# Nanobody swaps against a Bdellovibrionota toxin

The target was a toxin from Bdellovibrionota, possibly just one domain of it.

Target sequence: MFEWDNKKNEEIKKRHGISFEELEVCIKIDSVIIETPNENRNQNAFLTFLNDYPIIVPFEIRGDNYRLITAWPDRRYKDE

Starting nanobody, numbered sequentially along the chain: QVQLVESGGGLVQPGGSLRLSCAASGFTFSDAAMNWYRQVPGQGLEWVTSISIKSRTAYADSVKGRFTVSRDNPKSTVSLQMNSLKPEDTGVYYCMALDLSGPATQHWGQGTQVTVSS

A model of the two together, with the target as the first chain:
Amino acid sequence: MFEWDNKKNEEIKKRHGISFEELEVCIKIDSVIIETPNENRNQNAFLTFLNDYPIIVPFEIRGDNYRLITAWPDRRYKDE
Amino acid sequence: QVQLVESGGGLVQPGGSLRLSCAASGFTFSDAAMNWYRQVPGQGLEWVTSISIKSRTAYADSVKGRFTVSRDNPKSTVSLQMNSLKPEDTGVYYCMALDLSGPATQHWGQGTQVTVSS
């Protein structure tokens, strides 16, 4: 199950034109776990694709849920 | 019950190769993203590589070009081909599964030791 902060969801909609609702669908269809590129080694993220463009979605596990923290499109993973 | 069992570790000289395998049971393997982590002596767990349910792959920068992950869904296995091994690749290698169709739970294997030394 997936969860997120509604204020963060509105922020990524404004900044990137993407929502956590869309990303949940993308992650369930096809995603891979990575570490975030230049952050703490223990910060896991989903690498998923929306309209064939790579999106990085940091997450935590809280109880039975994947808590999605934020998201950004990231050209560095375009060939993944 | 969920089980992940790693195998294929060992002692190898720098520049050598090893192939690790992870055999999975107790869940729907084709619905799980599979991951390799390693524990380097004196440090925490380090993400190595991941493979999605559709076999998309991602690698840590330190292993790109040298390591290749693959999965065999009919056999419920994930493999890690490690080439051009370096002493800094030494560690205990763990496979980890996330089942994206169920409750969010990380399933971990017991680990297999890889030692790269002269």
């Amino acid at each position: 199950m997936f969860e997120w902060d509604n204020k963060k969801n509105e922020e990524i909609k404004k900044r990137h034109g993407i929502s956590f609702e869309e990303l949940e669908v993308c992650i369930k269809i096809d995603s891979v776990i990575i570490e975030t590129p230049n952050e703490n080694r223990n910060q896991n993220a989903f690498l998923t694709f929306l309209n064939d463009y790579p999106i990085i979605v940091p997450f935590e596990i809280r109880g039975d849920n994947y808590r999605l923290i934020t998201a950004w499109p990231d050209r560095r993973y375009k060939d993944e | 019950q969920v089980q992940l069992v790693e195998s294929g570790g060992g002692l190898v000289q720098p520049g050598g190769s090893l192939r690790l395998s992870c055999a999975a049971s107790g869940f729907t393997f084709s619905d799980a993203a599979m991951n390799w982590y390693r524990q380097v002596p004196g440090q925490g767990l380090e993400w190595v590589t991941s493979i999605s349910i559709k076999s998309r792959t991602a690698y840590a920068d330190s292993v790109k070009g040298r390591f290749t992950v693959s999965r065999d869904n009919p056999k419920s296995t994930v493999s890690l081909q490690m080439n051009s091994l370096k002493p800094e690749d030494t560690g205990v290698y763990y496979c980890m599964a996330l089942d994206l169709s169920g409750p969010a739970t990380q399933h971990w294997g017991q680990g297999t030791q890889v030692t790269v030394s002269s």

All structures and binding changes here were computed, not measured.

## CDR2 and CDR1 near the target's D30 and I33

Round 1 tried S52->K in CDR2, and the interface was predicted to be far less stable. Serine had hydrogen-bonded to the target's D30 and rested against S31. The lysine variant could not be placed reliably, so a lack of room for the long side chain is only a guess.

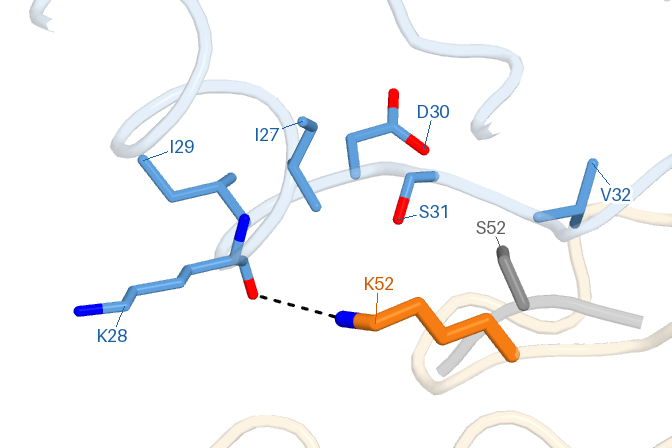
S52->K near the target's D30 and S31, with the old side chain gray, the new one orange and target residues blue. Here and below, any dashes link polar atoms that lie close in one sampled model; the text follows the consensus of the predictions, so the two can differ.

In round 2, R56->L in CDR2 seemed inconsequential for predicted binding. Leucine kept contact with the target's F49 but gave up arginine's salt bridge to D30 and hydrogen bond to the E80 backbone. A new bond from the binder's K54 backbone to D30 may have compensated. The parent sequence, meaning the best design so far, stayed unchanged.

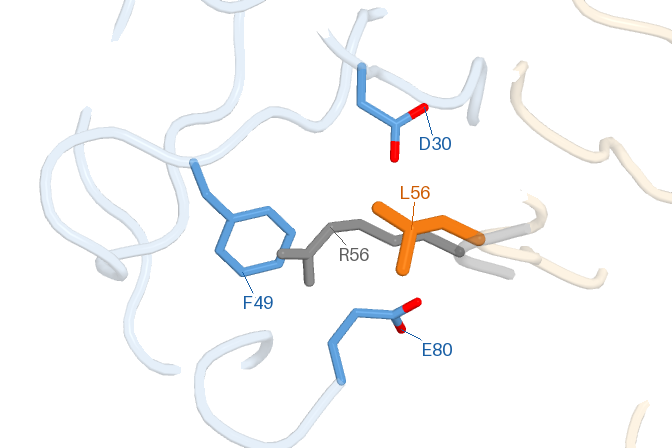
R56->L beside the target's D30, F49 and E80.

Round 3 made A33->M in CDR1, by the model's reckoning a stronger binder. Alanine had only grazed the target's S31, whereas methionine reached V32, I33 and F46. Its long, flexible side chain probably covered hydrophobic surface that alanine left open. This became the parent sequence.

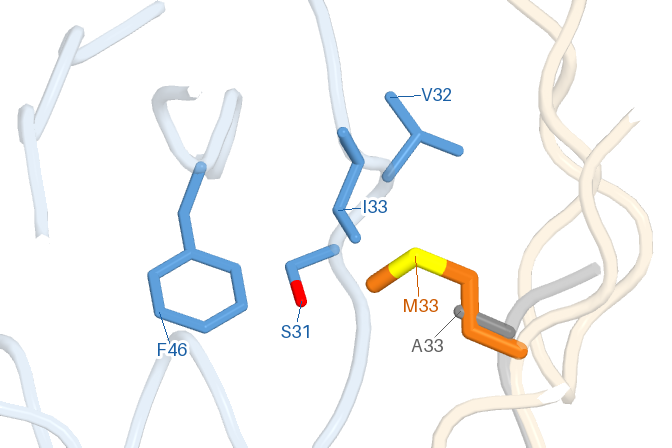
A33->M with the target's S31, V32, I33 and F46.

Round 4 paired M33->A with K54->T, a predicted loss for binding. Threonine hydrogen-bonded to the target's D30 but lacked lysine's contact with I29, and alanine let go of V32, I33 and F46. Given round 3, removing methionine likely contributed, and the pair was dropped.

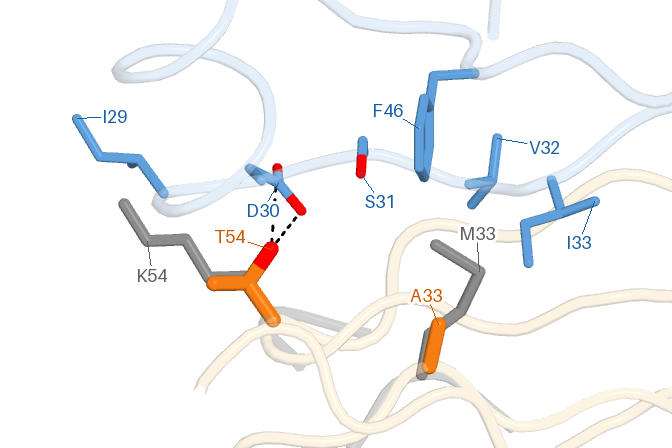
M33->A and K54->T along the target's I29 to I33 and F46.

Introducing R56->S in round 5 kept the expected affinity about level, and the swap was not adopted. Serine hydrogen-bonded to the target's D30, replacing the salt bridge, but reached neither F49 nor E80. Arginine's contacts apparently mattered less than they looked.

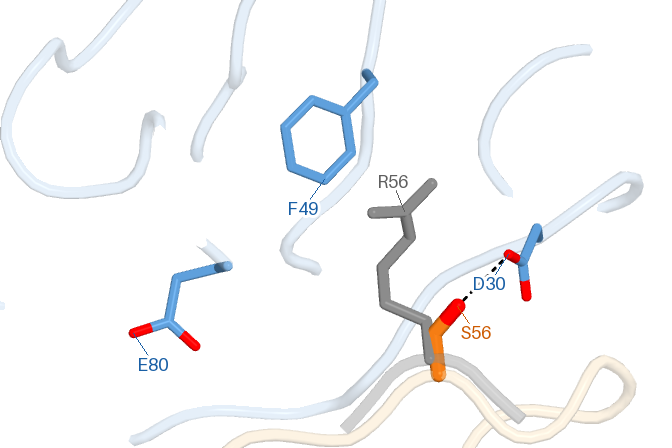
R56->S with the target's D30, F49 and E80.

## CDR3 position 98 and the CDR2 face

After round 6's N35->G in CDR1 and L98->F in CDR3, the modelled interface was about as stable as before. Asparagine had only brushed the target's I33, so glycine had little contact to lose. Phenylalanine kept leucine's contacts with I33 and Y66 but traded F46 for F59 and I61. The parent sequence stood.

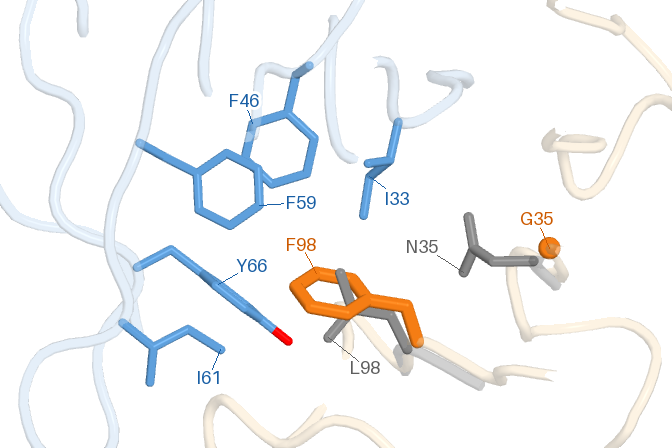
L98->F and N35->G with the target's I33, F46, F59, I61 and Y66.

Round 7's S50->N with L98->V was predicted to be highly unfavorable to binding. CDR2's S50 had lain against the target's V32 and I33 and hydrogen-bonded to the I33 backbone, while L98 had met I33, F46 and Y66. Asparagine might have crowded that close approach, but no dependable complex emerged to show which swap was responsible.

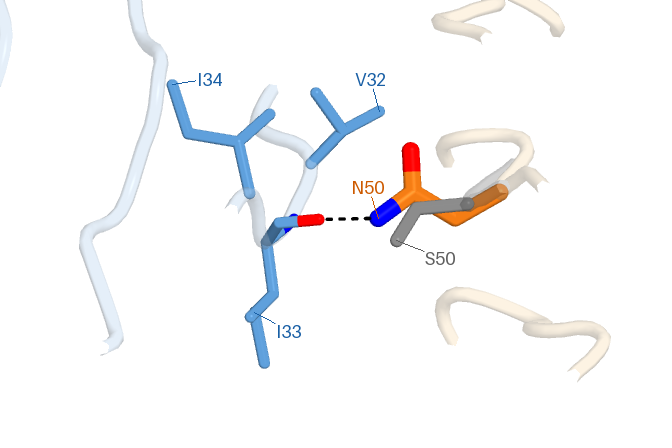
S50->N beside the target's V32, I33 and I34.

Round 8 combined S52->R and L98->W, giving a much weaker binder by the model's reckoning. Arginine exchanged serine's bond to the target's D30 for bonds to S31 and the I27 and K28 backbones. Tryptophan left F46 for N44, F59 and I61. Meanwhile the binder's W47 and S50 stopped resting against the target's I33, suggesting that the added bulk disturbed the fit.

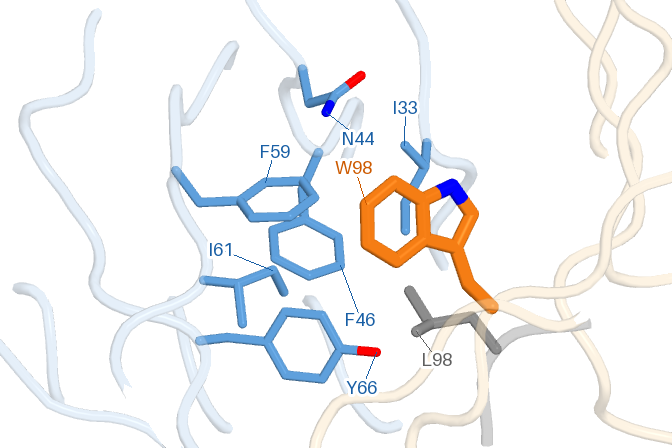
L98->W with the target's I33, N44, F46, F59, I61 and Y66.

R56->I, in round 9, was computed to be binding-neutral and was left behind. Isoleucine lay against the target's V32 and F49 without arginine's bonds to D30 and E80. As in round 2, the binder's K54 backbone picked up D30, so nonpolar contact seemed a workable substitute.

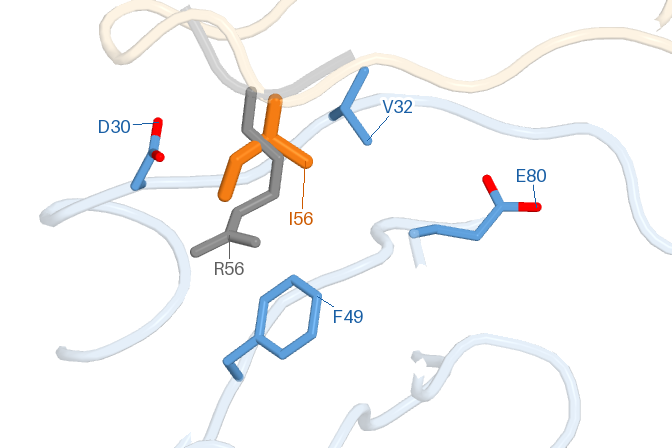
R56->I with the target's D30, V32, F49 and E80.

Introducing N35->R and K54->E in round 10 lowered the predicted affinity. Glutamate lost lysine's contact with the target's I29 and sat against D30, where like charges could repel. Arginine leaned on the target's I33, while the binder's W47 stopped doing so and M33 lost the target's F46. Either swap could have been the cause.

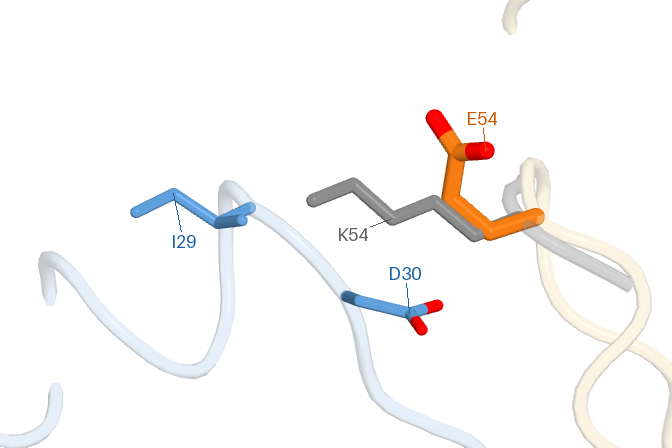
K54->E beside the target's I29 and D30.

Round 11 tried R56->N with L98->S, and the interface was predicted to be about as stable as before. Asparagine offered just a hydrogen bond to the target's D30, and serine left F46 and merely skimmed I33 and Y66. A new backbone bond between the binder's G102 and the target's M1 may have offset this. The round 3 design remained the parent sequence.

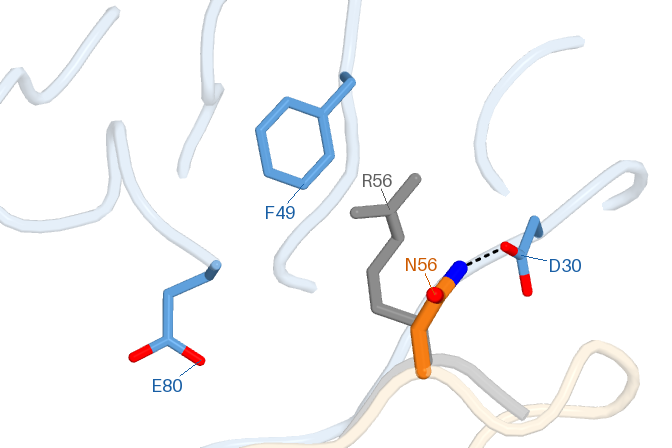
R56->N with the target's D30, F49 and E80.

## The CDR3 loop and the target's hydrophobic patch

In round 12, I51->L in CDR2 with L100->F in CDR3 seemed favorable to predicted binding. Position 51 only grazed the target's V32 either way. Phenylalanine kept leucine's contacts with I27, F46 and Y66 and added F2 and K28. A broad ring suits such aromatic and aliphatic neighbors, making it the likelier contributor, though it was never tested alone. Both swaps entered the parent sequence.

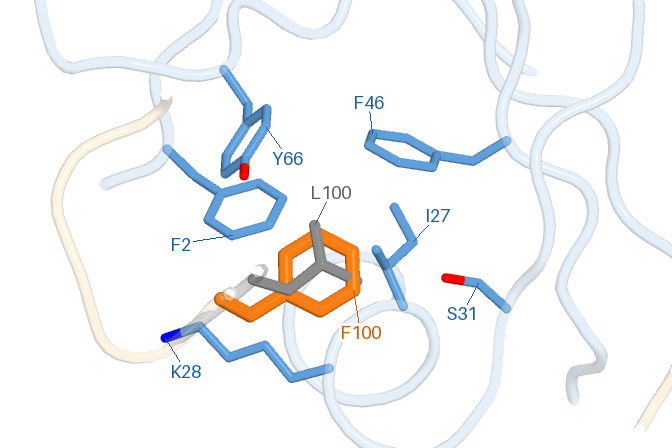
L100->F among the target's F2, I27, K28, F46 and Y66.

Round 13 tested L98->F alone, a weaker binder by the model's reckoning. The ring again traded the target's F46 for F59 and I61. That trade had been harmless in round 6, alongside G35 and before F100, so room for a ring may depend on its neighbors. The contacts alone did not explain the difference.

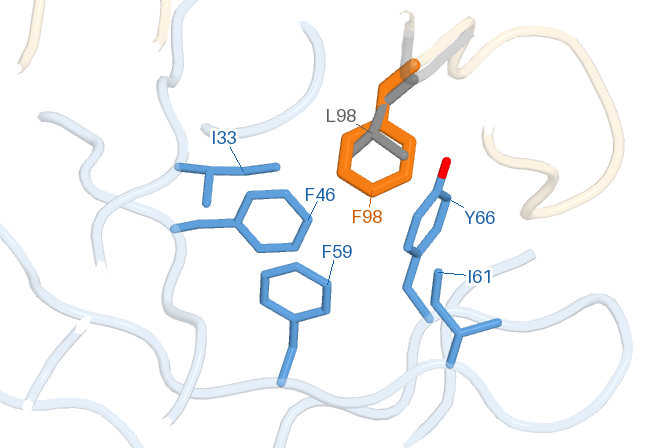
L98->F with the target's I33, F46, F59, I61 and Y66.

Round 14's M33->N with A104->H was a large predicted loss for binding. Asparagine bonded to the target's S31 backbone but abandoned V32, I33 and F46. In CDR3, histidine hydrogen-bonded to the target's D64 but lost alanine's backbone pairing with it and its contacts with N65 and Y66. Polar bonds were probably poor payment for the lost packing.

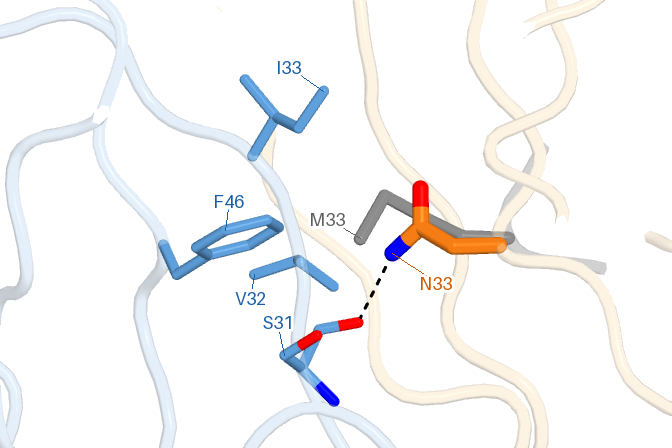
M33->N with the target's S31, V32, I33 and F46.

Introducing L51->I and F100->D in round 15 sharply lowered the expected affinity. The model found no trustworthy binding arrangement. Isoleucine 51 had been tolerated earlier, so suspicion fell on aspartate, which would put a charge where phenylalanine had nestled among the target's F2, I27, F46 and Y66.

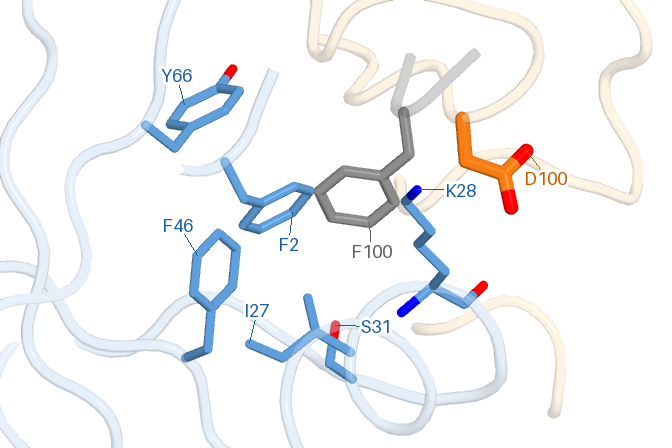
F100->D with the target's F2, I27, K28, F46 and Y66.

## Small side chains in CDR2 and CDR3

After S50->T and D99->S in round 16, the modelled interface was far less stable. Threonine kept the bond to the target's I33 backbone but no longer nestled against that residue, and serine 99 made a backbone bond to Y66, which aspartate had only brushed. The binder's S52 lost its bond to the target's D30, and L98 lost F46. These modest shifts did not clearly explain so large a drop.

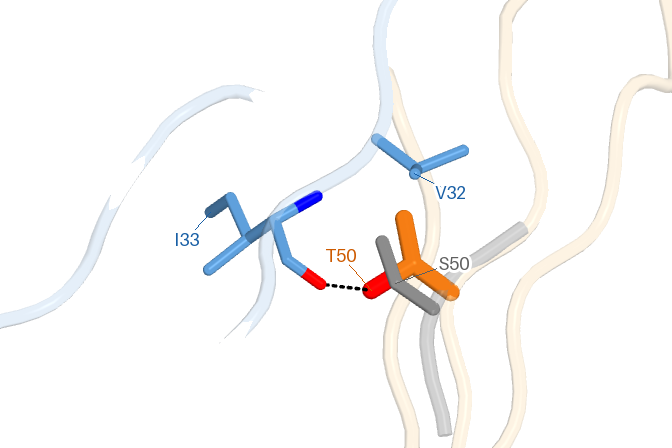
S50->T beside the target's V32 and I33.

Round 17's A58->G with Q106->S was predicted to favor binding. In CDR2, alanine's contact with the target's V32 gave way to glycine's light touch along V32 to I34. In CDR3, serine hydrogen-bonded to the target's Y66, where glutamine had rested on I61. The binder's W47 gained the target's N44 and its D61 backbone bonded to E35, while S50 and S52 lost their hydrogen bonds. The smaller residues may together have let the nanobody settle differently, and both joined the parent sequence.

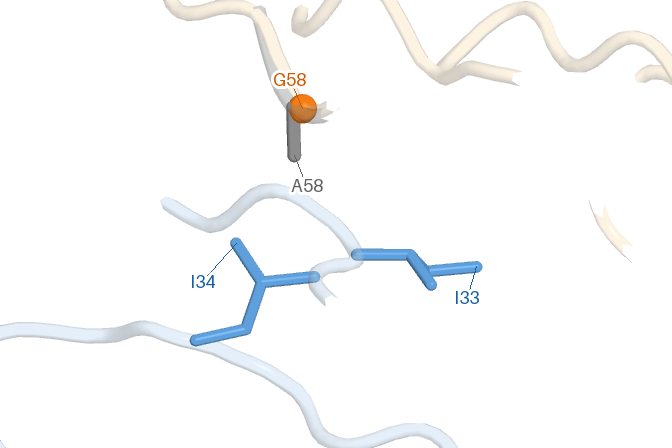
A58->G near the target's I33 and I34, with the old binder laid onto the new pose.

## CDR2 beside D30, and CDR1 position 33

Round 18 paired K54->L with R56->W, by the model's reckoning a much weaker binder. Leucine still touched the target's D30, and tryptophan kept V32 and F49, but the D30 salt bridge and E80 bond disappeared. Losing those had been tolerable before, so tryptophan's bulk or the removal of both positive charges beside D30 may have mattered.

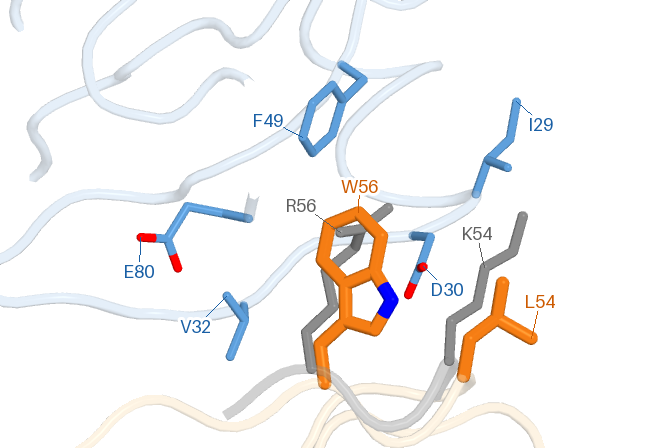
R56->W and K54->L with the target's I29, D30, V32, F49 and E80.

M33->I, in round 19, was a predicted loss for binding. Isoleucine only skimmed the target's S31 and missed V32, I33 and F46. Hydrophobicity alone was apparently not enough without methionine's unbranched reach.

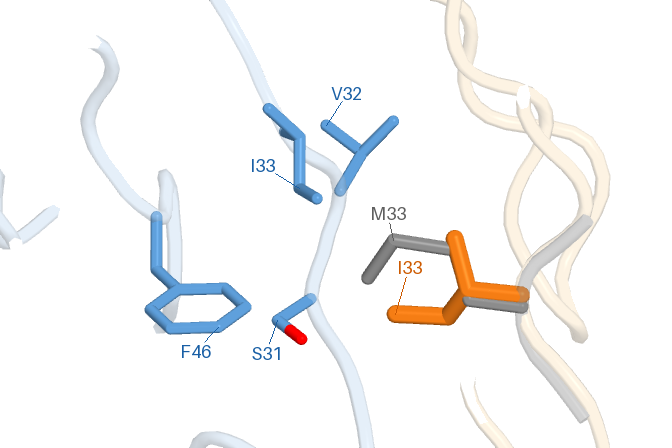
M33->I with the target's S31, V32, I33 and F46.

## The whole interface

The best design was the one from round 17, carrying A33->M, I51->L, A58->G, L100->F and Q106->S. It was predicted to bind far better than the start, with a confidently modelled interface.

Final sequence: QVQLVESGGGLVQPGGSLRLSCAASGFTFSDAMMNWYRQVPGQGLEWVTSLSIKSRTGYADSVKGRFTVSRDNPKSTVSLQMNSLKPEDTGVYYCMALDFSGPATSHWGQGTQVTVSS

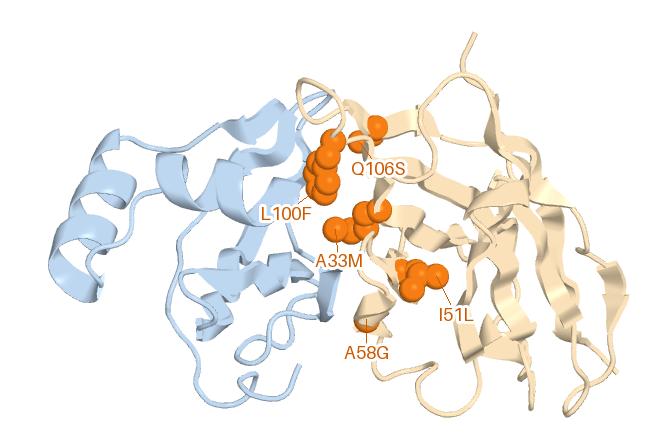
The final complex, with the target pale blue, the binder pale orange and side chains that differ from the start as orange spheres.

The predictions favor a binder that covers the target's V32 to E35 strand and nearby aromatics. The best-supported choice is methionine at binder position 33, reaching the target's V32, I33 and F46, rather than a short, polar or branched residue. Framework W47 lies along the same strand, though it was never varied.

In CDR3, they favor phenylalanine at 100, finally resting on the target's I27 and K28, and disfavor the aspartate-bearing variant. Leucine at 98 suits the target's F46 and Y66, and a ring there offered no gain. Small residues at 58 and 106 were favored as a pair, with S106 bonding to the target's Y66.

In CDR2, they favor serine at 50 and 52, since every variant with something larger fared far worse, although only S52->K was tested alone. Position 56 is forgiving, but lysine at 54 is the safer choice beside the target's D30. Avoid an acid there, or removing both positive charges at once.